Nanobody replacements at a helical site on a HigA2-like protein

A helical methionine sits at the heart of this site, where the starting nanobody meets it with both CDR1 and CDR2. The target is a HigA2-like helix-turn-helix domain-containing protein from a Thiotrichaceae bacterium, possibly just one domain of it. Every structure and binding outcome here is a prediction, with no measurement behind it.

Target sequence: MTTHQTKSSGNVFADLGIEDSANFKIRAELMMAIDQWVHSSRLKQKDAAEILGIKQSRVSDLVNGKIDKFTVDFLINLLALTEQKVELKIKAA

Starting nanobody: QVQLVESGGGLVQAGGSLRLSCTASGYTGRFNIMAWYRQAPGKERELVAAIYSIGLTVYADSVKGRFTISRDNTKNTVSLQMDSLKPEDTAVYYCNAVKINPDDDGSENFWGQGTQVTVSS

Computed backbone of the complex, before any changes:
């Protein structure tokens, strides 16, 4: 065991500094949750698109990390269709 | 238990290339983020590159355009292709895997033991 195995902050955004907005980080987490749902359900992109009510090309954009094509609002609405809940936690800086 | 094993380090001349690889075992799901960190003598550990399960990549400014991170989600393997290496890239490189826990405030971080990369001038 080495002493430099001390945990980092556990948040890669913090380790790169504060240049990325909270909006970007929230969108990334929501996209990862939807991607995980697609994978864990063993859905083809076509089938996921039907459940989410969007075009297959949008599912492709999501699983390939095209983050600039998505808003927090849109992603929250998609996540609801995956039977997952979003809880908001706001902490003082 | 989750174990991360790095490979591909070594000695290389400036301007050369190396490819690091890291495979995670003991977890059948997808890690949310896999990353490479490095620590040079006398310096703090720093993030080099990270890749999300959705393929989004992030790079430190000092390596942009020279390093490429990639992952294979089916094998929980992350790789770092390092081109145009400079003596300043000399460090121990550590593989990191992050699992975000949806039911609490934390995440789990898993670390490899590191692989030495030495770039001679």
């Amino acid at each position: 065991m080495t002493t430099h195995q001390t945990k980092s902050s556990g948040n890669v955004f913090a380790d790169l500094g504060i240049e990325d907005s909270a909006n970007f980080k929230i969108r990334a987490e929501l996209m990862m949750a939807i991607d995980q749902w697609v994978h864990s359900s063993r859905l083809k992109q076509k089938d996921a698109a039907e459940i989410l009510g969007i075009k297959q090309s949008r599912v492709s954009d999501l699983v390939n990390g095209k983050i600039d094509k998505f808003t927090v609002d849109f992603l929250i609405n998609l996540l609801a269709l995956t039977e997952q809940k979003v809880e908001l936690k706001i902490k003082a800086a | 238990q989750v174990q991360l094993v790095e490979s591909g380090g070594g000695l290389v001349q400036a301007g050369g290339s190396l490819r690091l690889s890291c495979t995670a075992s003991g977890y059948t799901g997808r890690f949310n983020i896999m990353a490479w960190y490095r620590q040079a003598p006398g310096k703090e550990r720093e993030l080099v590159a990270a890749i999300y399960s959705i393929g989004l990549t992030v790079y430190a400014d000092s390596v942009k355009g020279r390093f490429t991170i990639s992952r294979d989600n089916t094998k929980n393997t992350v790789s770092l292709q390092m081109d145009s290496l400079k003596p300043e890239d000399t460090a121990v490189y550590y593989c990191n895997a992050v699992k975000i826990n949806p039911d609490d405030d934390g995440s789990e971080n898993f670390w490899g033991q590191g692989t030495q990369v030495t770039v001679s001038s």

Numbering is sequential along each chain, so it does not follow an antibody scheme. That methionine is target Met32, and nearby lies a hydrophobic patch of Val12, Phe13 and Leu16. Each mutant is built on the best design so far, the current lead, and compared with it.

Mutant 1. A50W+Y52W enlarges two CDR2 side chains: Ala50, which rests on target Val12, and Tyr52, which lies against target Phe13 and Met32. The pair comes out behind in the prediction, and the starting design stays. The mutant cannot be placed reliably on the target. Two indole rings may be too bulky here, though neither can be blamed individually.

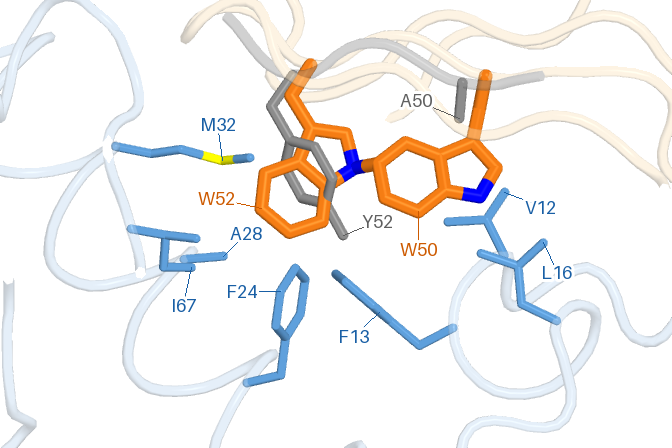
A50W+Y52W near target Val12, Phe13 and Met32, with old side chains gray, new ones orange and target residues blue. In every panel, a dashed line is a polar contact in that particular model; only those that persist from model to model count as bonds in the text.

Mutant 2. V98A trims CDR3 Val98, which only grazes target Gly10. This is predicted to boost binding and becomes the current lead. Ala98 just brushes target Val12, but the nanobody shifts: its Tyr52 reaches target Leu16, while its Leu47 leaves Val12. The smaller side chain probably helps by letting the surrounding surface settle differently.

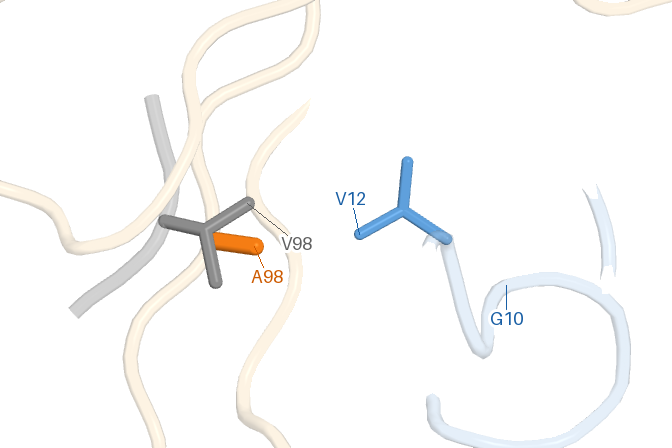
V98A beside target Gly10 and Val12.

Mutant 3. L56S puts a small polar residue in place of CDR2 Leu56, which leans on target Ile67. It comes out far behind in the prediction and is dropped. No dependable binding arrangement emerges. Serine cannot cover an isoleucine the way leucine does, so the likely cost is lost hydrophobic packing.

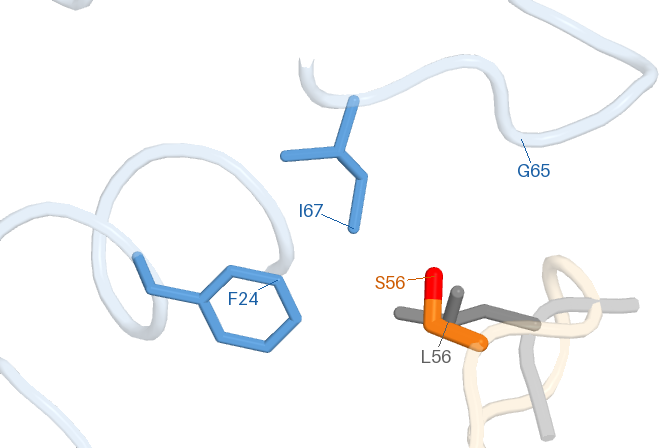
L56S near target Phe24, Gly65 and Ile67.

Mutant 4. N32Y+Y52F alters CDR1 Asn32, which sits against target Met32, and CDR2 Tyr52, which touches target Leu16, Ala28 and Met32. Together they are predicted to diminish binding, and neither is kept. The placement becomes uncertain. A new ring could crowd the methionine, but this mutant cannot separate that from the loss of the tyrosine hydroxyl.

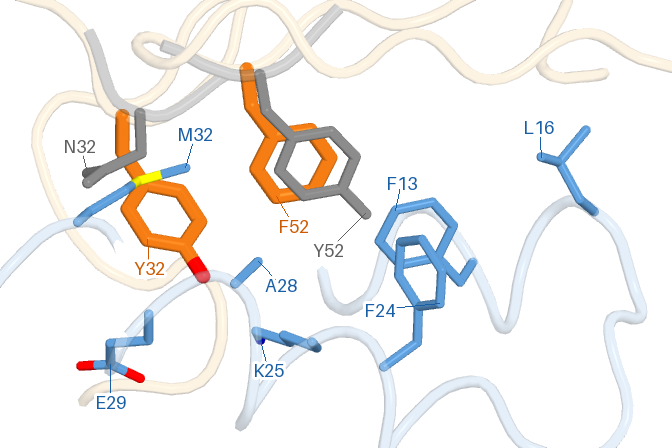
N32Y+Y52F around target Leu16, Ala28 and Met32.

Mutant 5. N32T changes only the nanobody's Asn32, again at its contact with target Met32. The prediction puts it behind the current lead, which stands. There is no trustworthy complex to inspect. Threonine is close to asparagine in size, so bulk is an unlikely explanation; the amide or the loop shape it supports may matter.

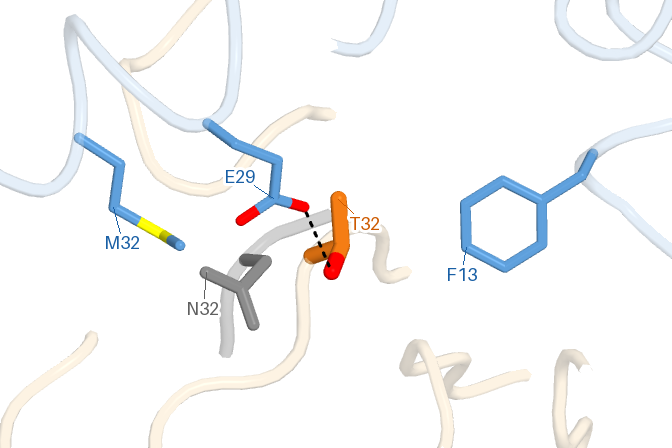
N32T near target Phe13, Glu29 and Met32.

Mutant 6. I100A shortens CDR3 Ile100, which lies against target Phe13 and Glu29. The replacement is predicted to diminish binding and is set aside. The nanobody no longer finds a clear position. A methyl group probably cannot span the gap to the phenyl ring and the glutamate's aliphatic stem.

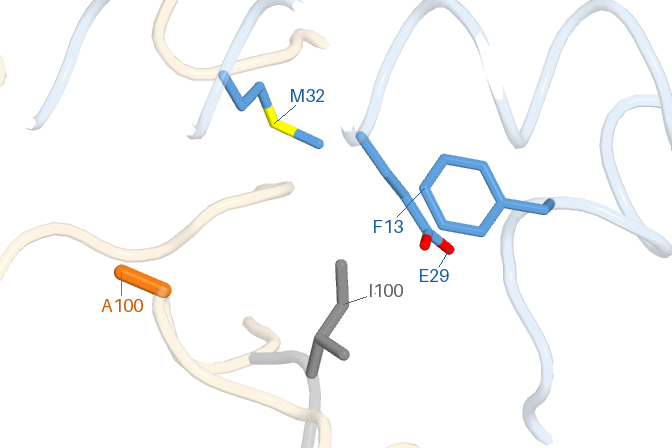
I100A laid onto the earlier design's pose, with target Phe13, Glu29 and Met32.

Mutant 7. V58I adds one carbon to CDR2 Val58, which touches target Leu16. This mutant comes out behind in the prediction, so valine stays. Its docking is too uncertain to interpret. With the chemistry nearly unchanged, a tight fit is a plausible but unconfirmed reason.

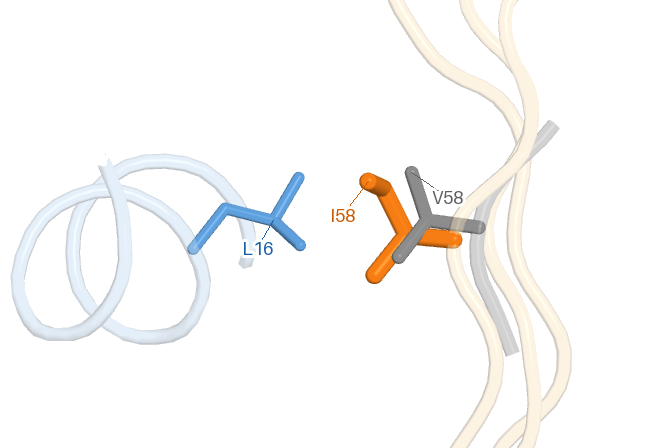
V58I opposite target Leu16.

Mutant 8. S53N replaces CDR2 Ser53, which skims target Met32 and Asp35. Predicted binding is about level, and the current lead is unchanged. Asn53 settles against Met32, and nanobody Leu47, Ala50 and Tyr52 pick up target Val12. Meanwhile nanobody Ile33 loses Val12, and Arg30 loses its hydrogen bond and packing with target His39. The gains and losses seem to cancel.

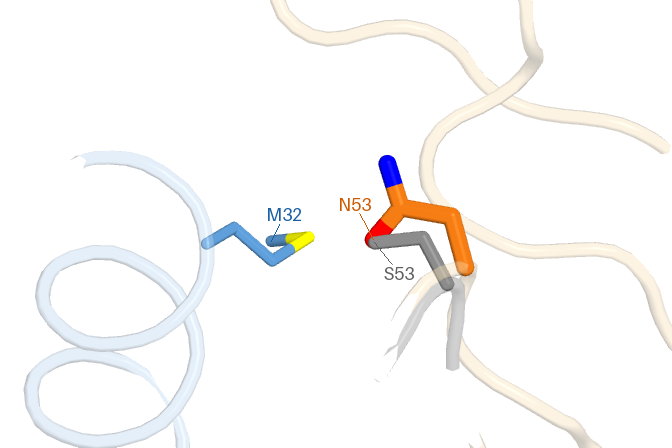
S53N next to target Met32.

Mutant 9. I54L+F110R changes two loops. CDR2 Ile54 nestles among target Met31, Met32, Asp35 and Gly65, with a backbone-to-backbone hydrogen bond to that glycine, while CDR3 Phe110 touches target Gln5. The combination is predicted to diminish binding sharply and is discarded. No reliable complex forms in the model. Leucine's different branching could spoil a close fit, or arginine could be a poor substitute for the ring; the two effects are not separable.

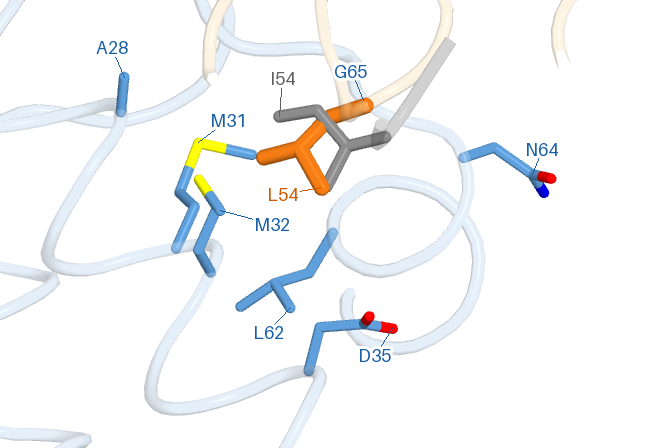
I54L among target Met31, Met32, Asp35 and Gly65.

Mutant 10. R30M removes the charge from CDR1 Arg30, which forms a salt bridge with target Asp35 and both hydrogen bonds to and rests on target His39. The prediction is roughly a tie, so arginine remains. Met30 makes no lasting contact and the nanobody moves. Its Leu47, Ala50 and Tyr52 gain target Val12, while its Ile33 loses Val12 and Phe13 and its Tyr37 leaves Asp15. The polar contacts appear dispensable, perhaps because water competes for them or because repacking compensates.

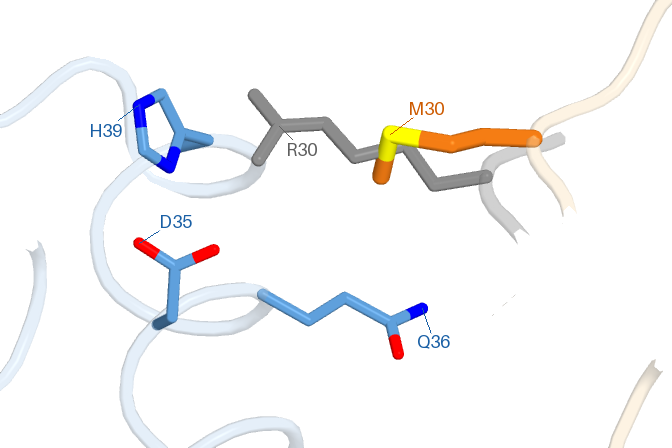
R30M near target Asp35, Gln36 and His39.

Mutant 11. S107A takes the hydroxyl off CDR3 Ser107, which has only glancing contact with target Thr6, Lys7 and Asn11. It comes out ahead in the prediction and joins V98A in the current lead. Ala107 now sits against target Phe13. A small nonpolar group likely suits that ring better than a hydroxyl that needs a hydrogen-bond partner.

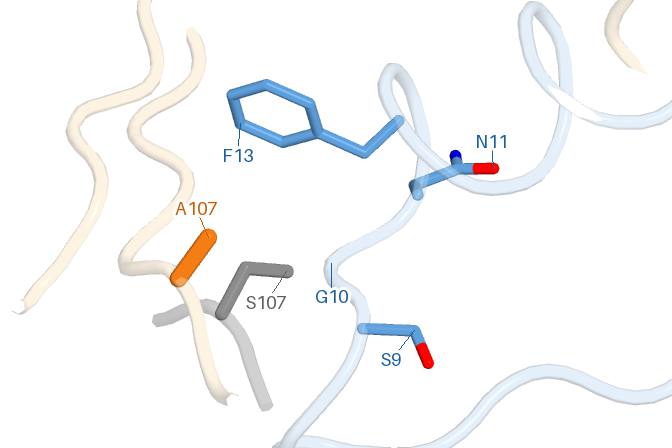
S107A near target Gly10, Asn11 and Phe13.

Mutant 12. A107E puts a longer, acidic side chain where the nanobody's Ala107 meets target Phe13. Glutamate is predicted to diminish binding, and alanine is retained. Glu107 merely grazes target Gly10. As the complex rearranges, nanobody Leu47 and Ala50 gain target Val12, but Ile33 loses Val12 and Phe13. A carboxylate is probably too costly to bury against the ring, consistent with alanine also outdoing serine.

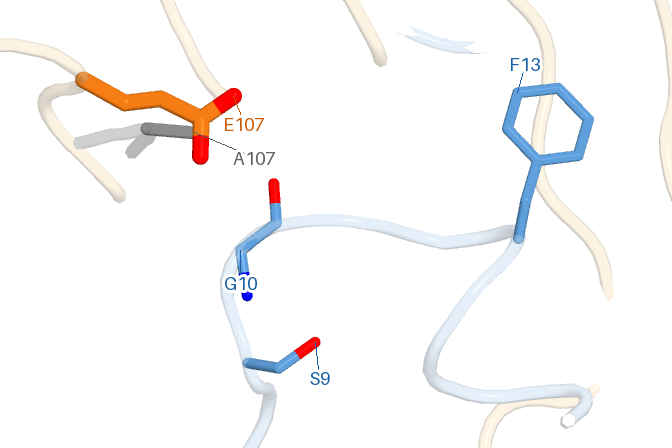
A107E near target Ser9, Gly10 and Phe13.

Mutant 13. A98G removes the methyl of CDR3 Ala98, which in the current lead touches target Phe13. The mutant comes out behind in the prediction and goes no further. Its position on the target is unresolved. Glycine gives up that contact and may loosen the loop's base, so alanine seems to offer the best size between valine and glycine.

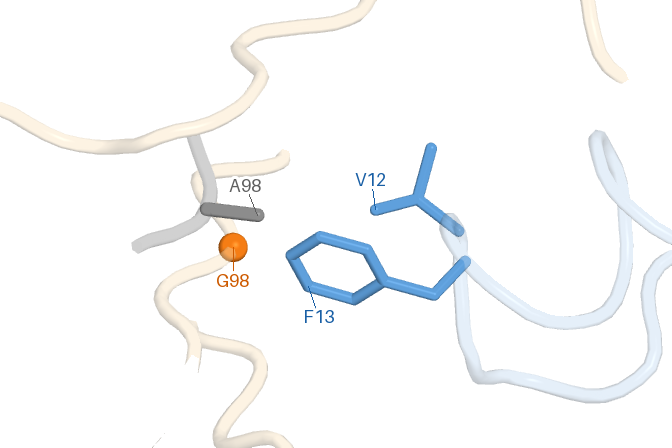
A98G beside target Val12 and Phe13.

Mutant 14. I33F introduces a ring at CDR1 Ile33, which lies across target Val12, Phe13 and Leu16. This is predicted to diminish binding, leaving the current lead in place. Phe33 holds only Val12. The nanobody shifts, its Ala50 trading target Leu16 for Val12 and its Tyr37 losing Val12. A flat ring apparently follows this patch less well than a compact branched chain.

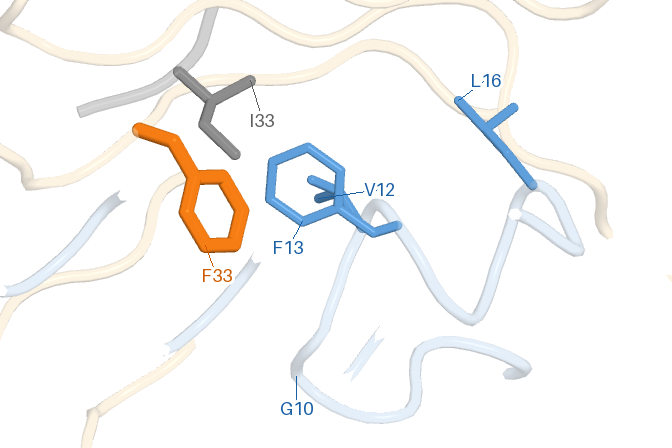
I33F facing target Val12, Phe13 and Leu16.

Mutant 15. Y52F, now on its own, removes the hydroxyl from CDR2 Tyr52, which contacts target Leu16, Ala28 and Met32. It comes out ahead in the prediction and is carried forward. Phe52 keeps Ala28 and Met32 and exchanges Leu16 for Val12 and Phe13. In the shifted complex, nanobody Leu56 and Val58 also reach target Phe13, although Ile33 loses it. A wholly nonpolar ring likely suits these greasy surroundings. That casts suspicion on N32Y in mutant 4, though the background has changed since.

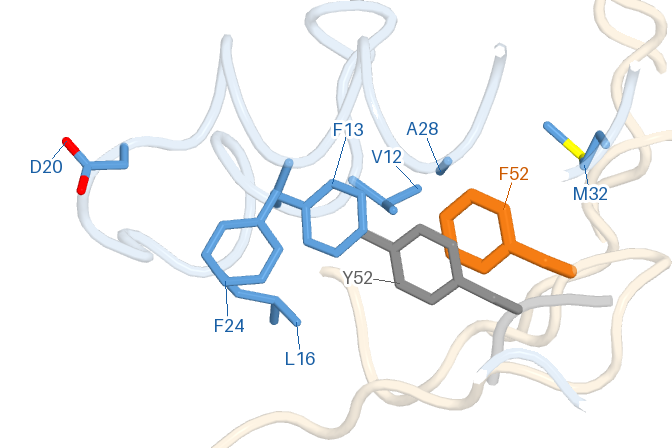
Y52F among target Val12, Phe13, Ala28 and Met32.

Mutant 16. Y59L+D105N replaces CDR2 Tyr59, which brushes target Leu16, and CDR3 Asp105, which forms a salt bridge with target Lys91. The pair is predicted to boost binding, and both are kept. Leu59 still only brushes Leu16, Asn105 trades the salt bridge for a faint touch on target Lys89, and nanobody Val58 gains target Val12. These contacts do not clearly explain the gain, and neither replacement can take sole credit.

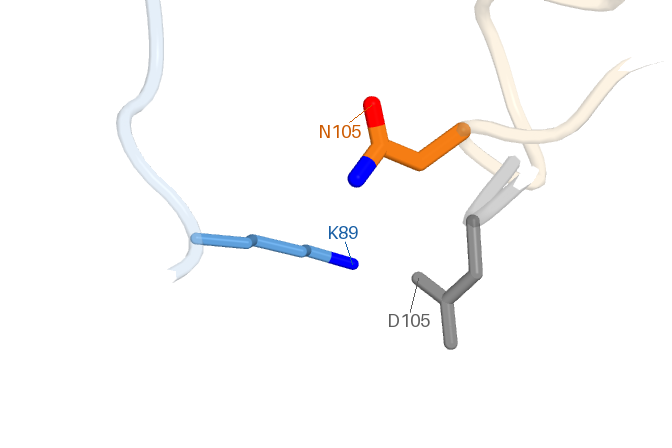
D105N near target Lys89, with the old binder laid onto the new pose.

The best design overall is Y52F+Y59L+V98A+D105N+S107A. It comes out far ahead of the start in the prediction, with moderate confidence in its modelled interface.

Final nanobody: QVQLVESGGGLVQAGGSLRLSCTASGYTGRFNIMAWYRQAPGKERELVAAIFSIGLTVLADSVKGRFTISRDNTKNTVSLQMDSLKPEDTAVYYCNAAKINPDDNGAENFWGQGTQVTVSS

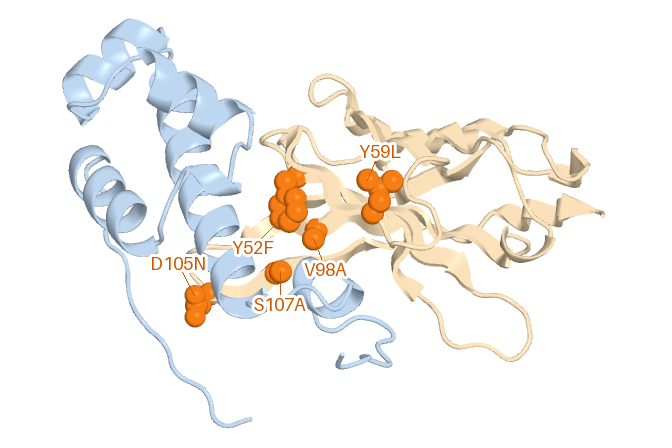
The whole final complex, with the target pale blue, the nanobody pale orange and side chains that differ from the start as orange spheres.

The predictions favor a closely fitted, mostly nonpolar surface over target Val12, Phe13, Leu16 and Met32. The nanobody's CDR2 carries most of it: a phenyl ring at 52, leucine at 56 against target Phe13 and Ile67, and valine at 58. Its Ile54 lies by the target methionines and bonds to the Gly65 backbone, while Leu47 and Ala50 help cover target Val12. Elsewhere on the nanobody, Asn32, Ile33 and Ile100 are preferred over the alternatives tried. Alanine is favored at 98 and 107, although neither is a main contact in the final model.

Salt bridges appear to matter less: the nanobody's Arg30 can go with little predicted change, and its Asp105 is lost in a favored pair. What the predictions disfavor is extra bulk at nanobody positions 33 and 58, paired tryptophans at 50 and 52, shrinking Leu56 or Ile100, glycine at 98, and an acidic side chain at 107 beside target Phe13.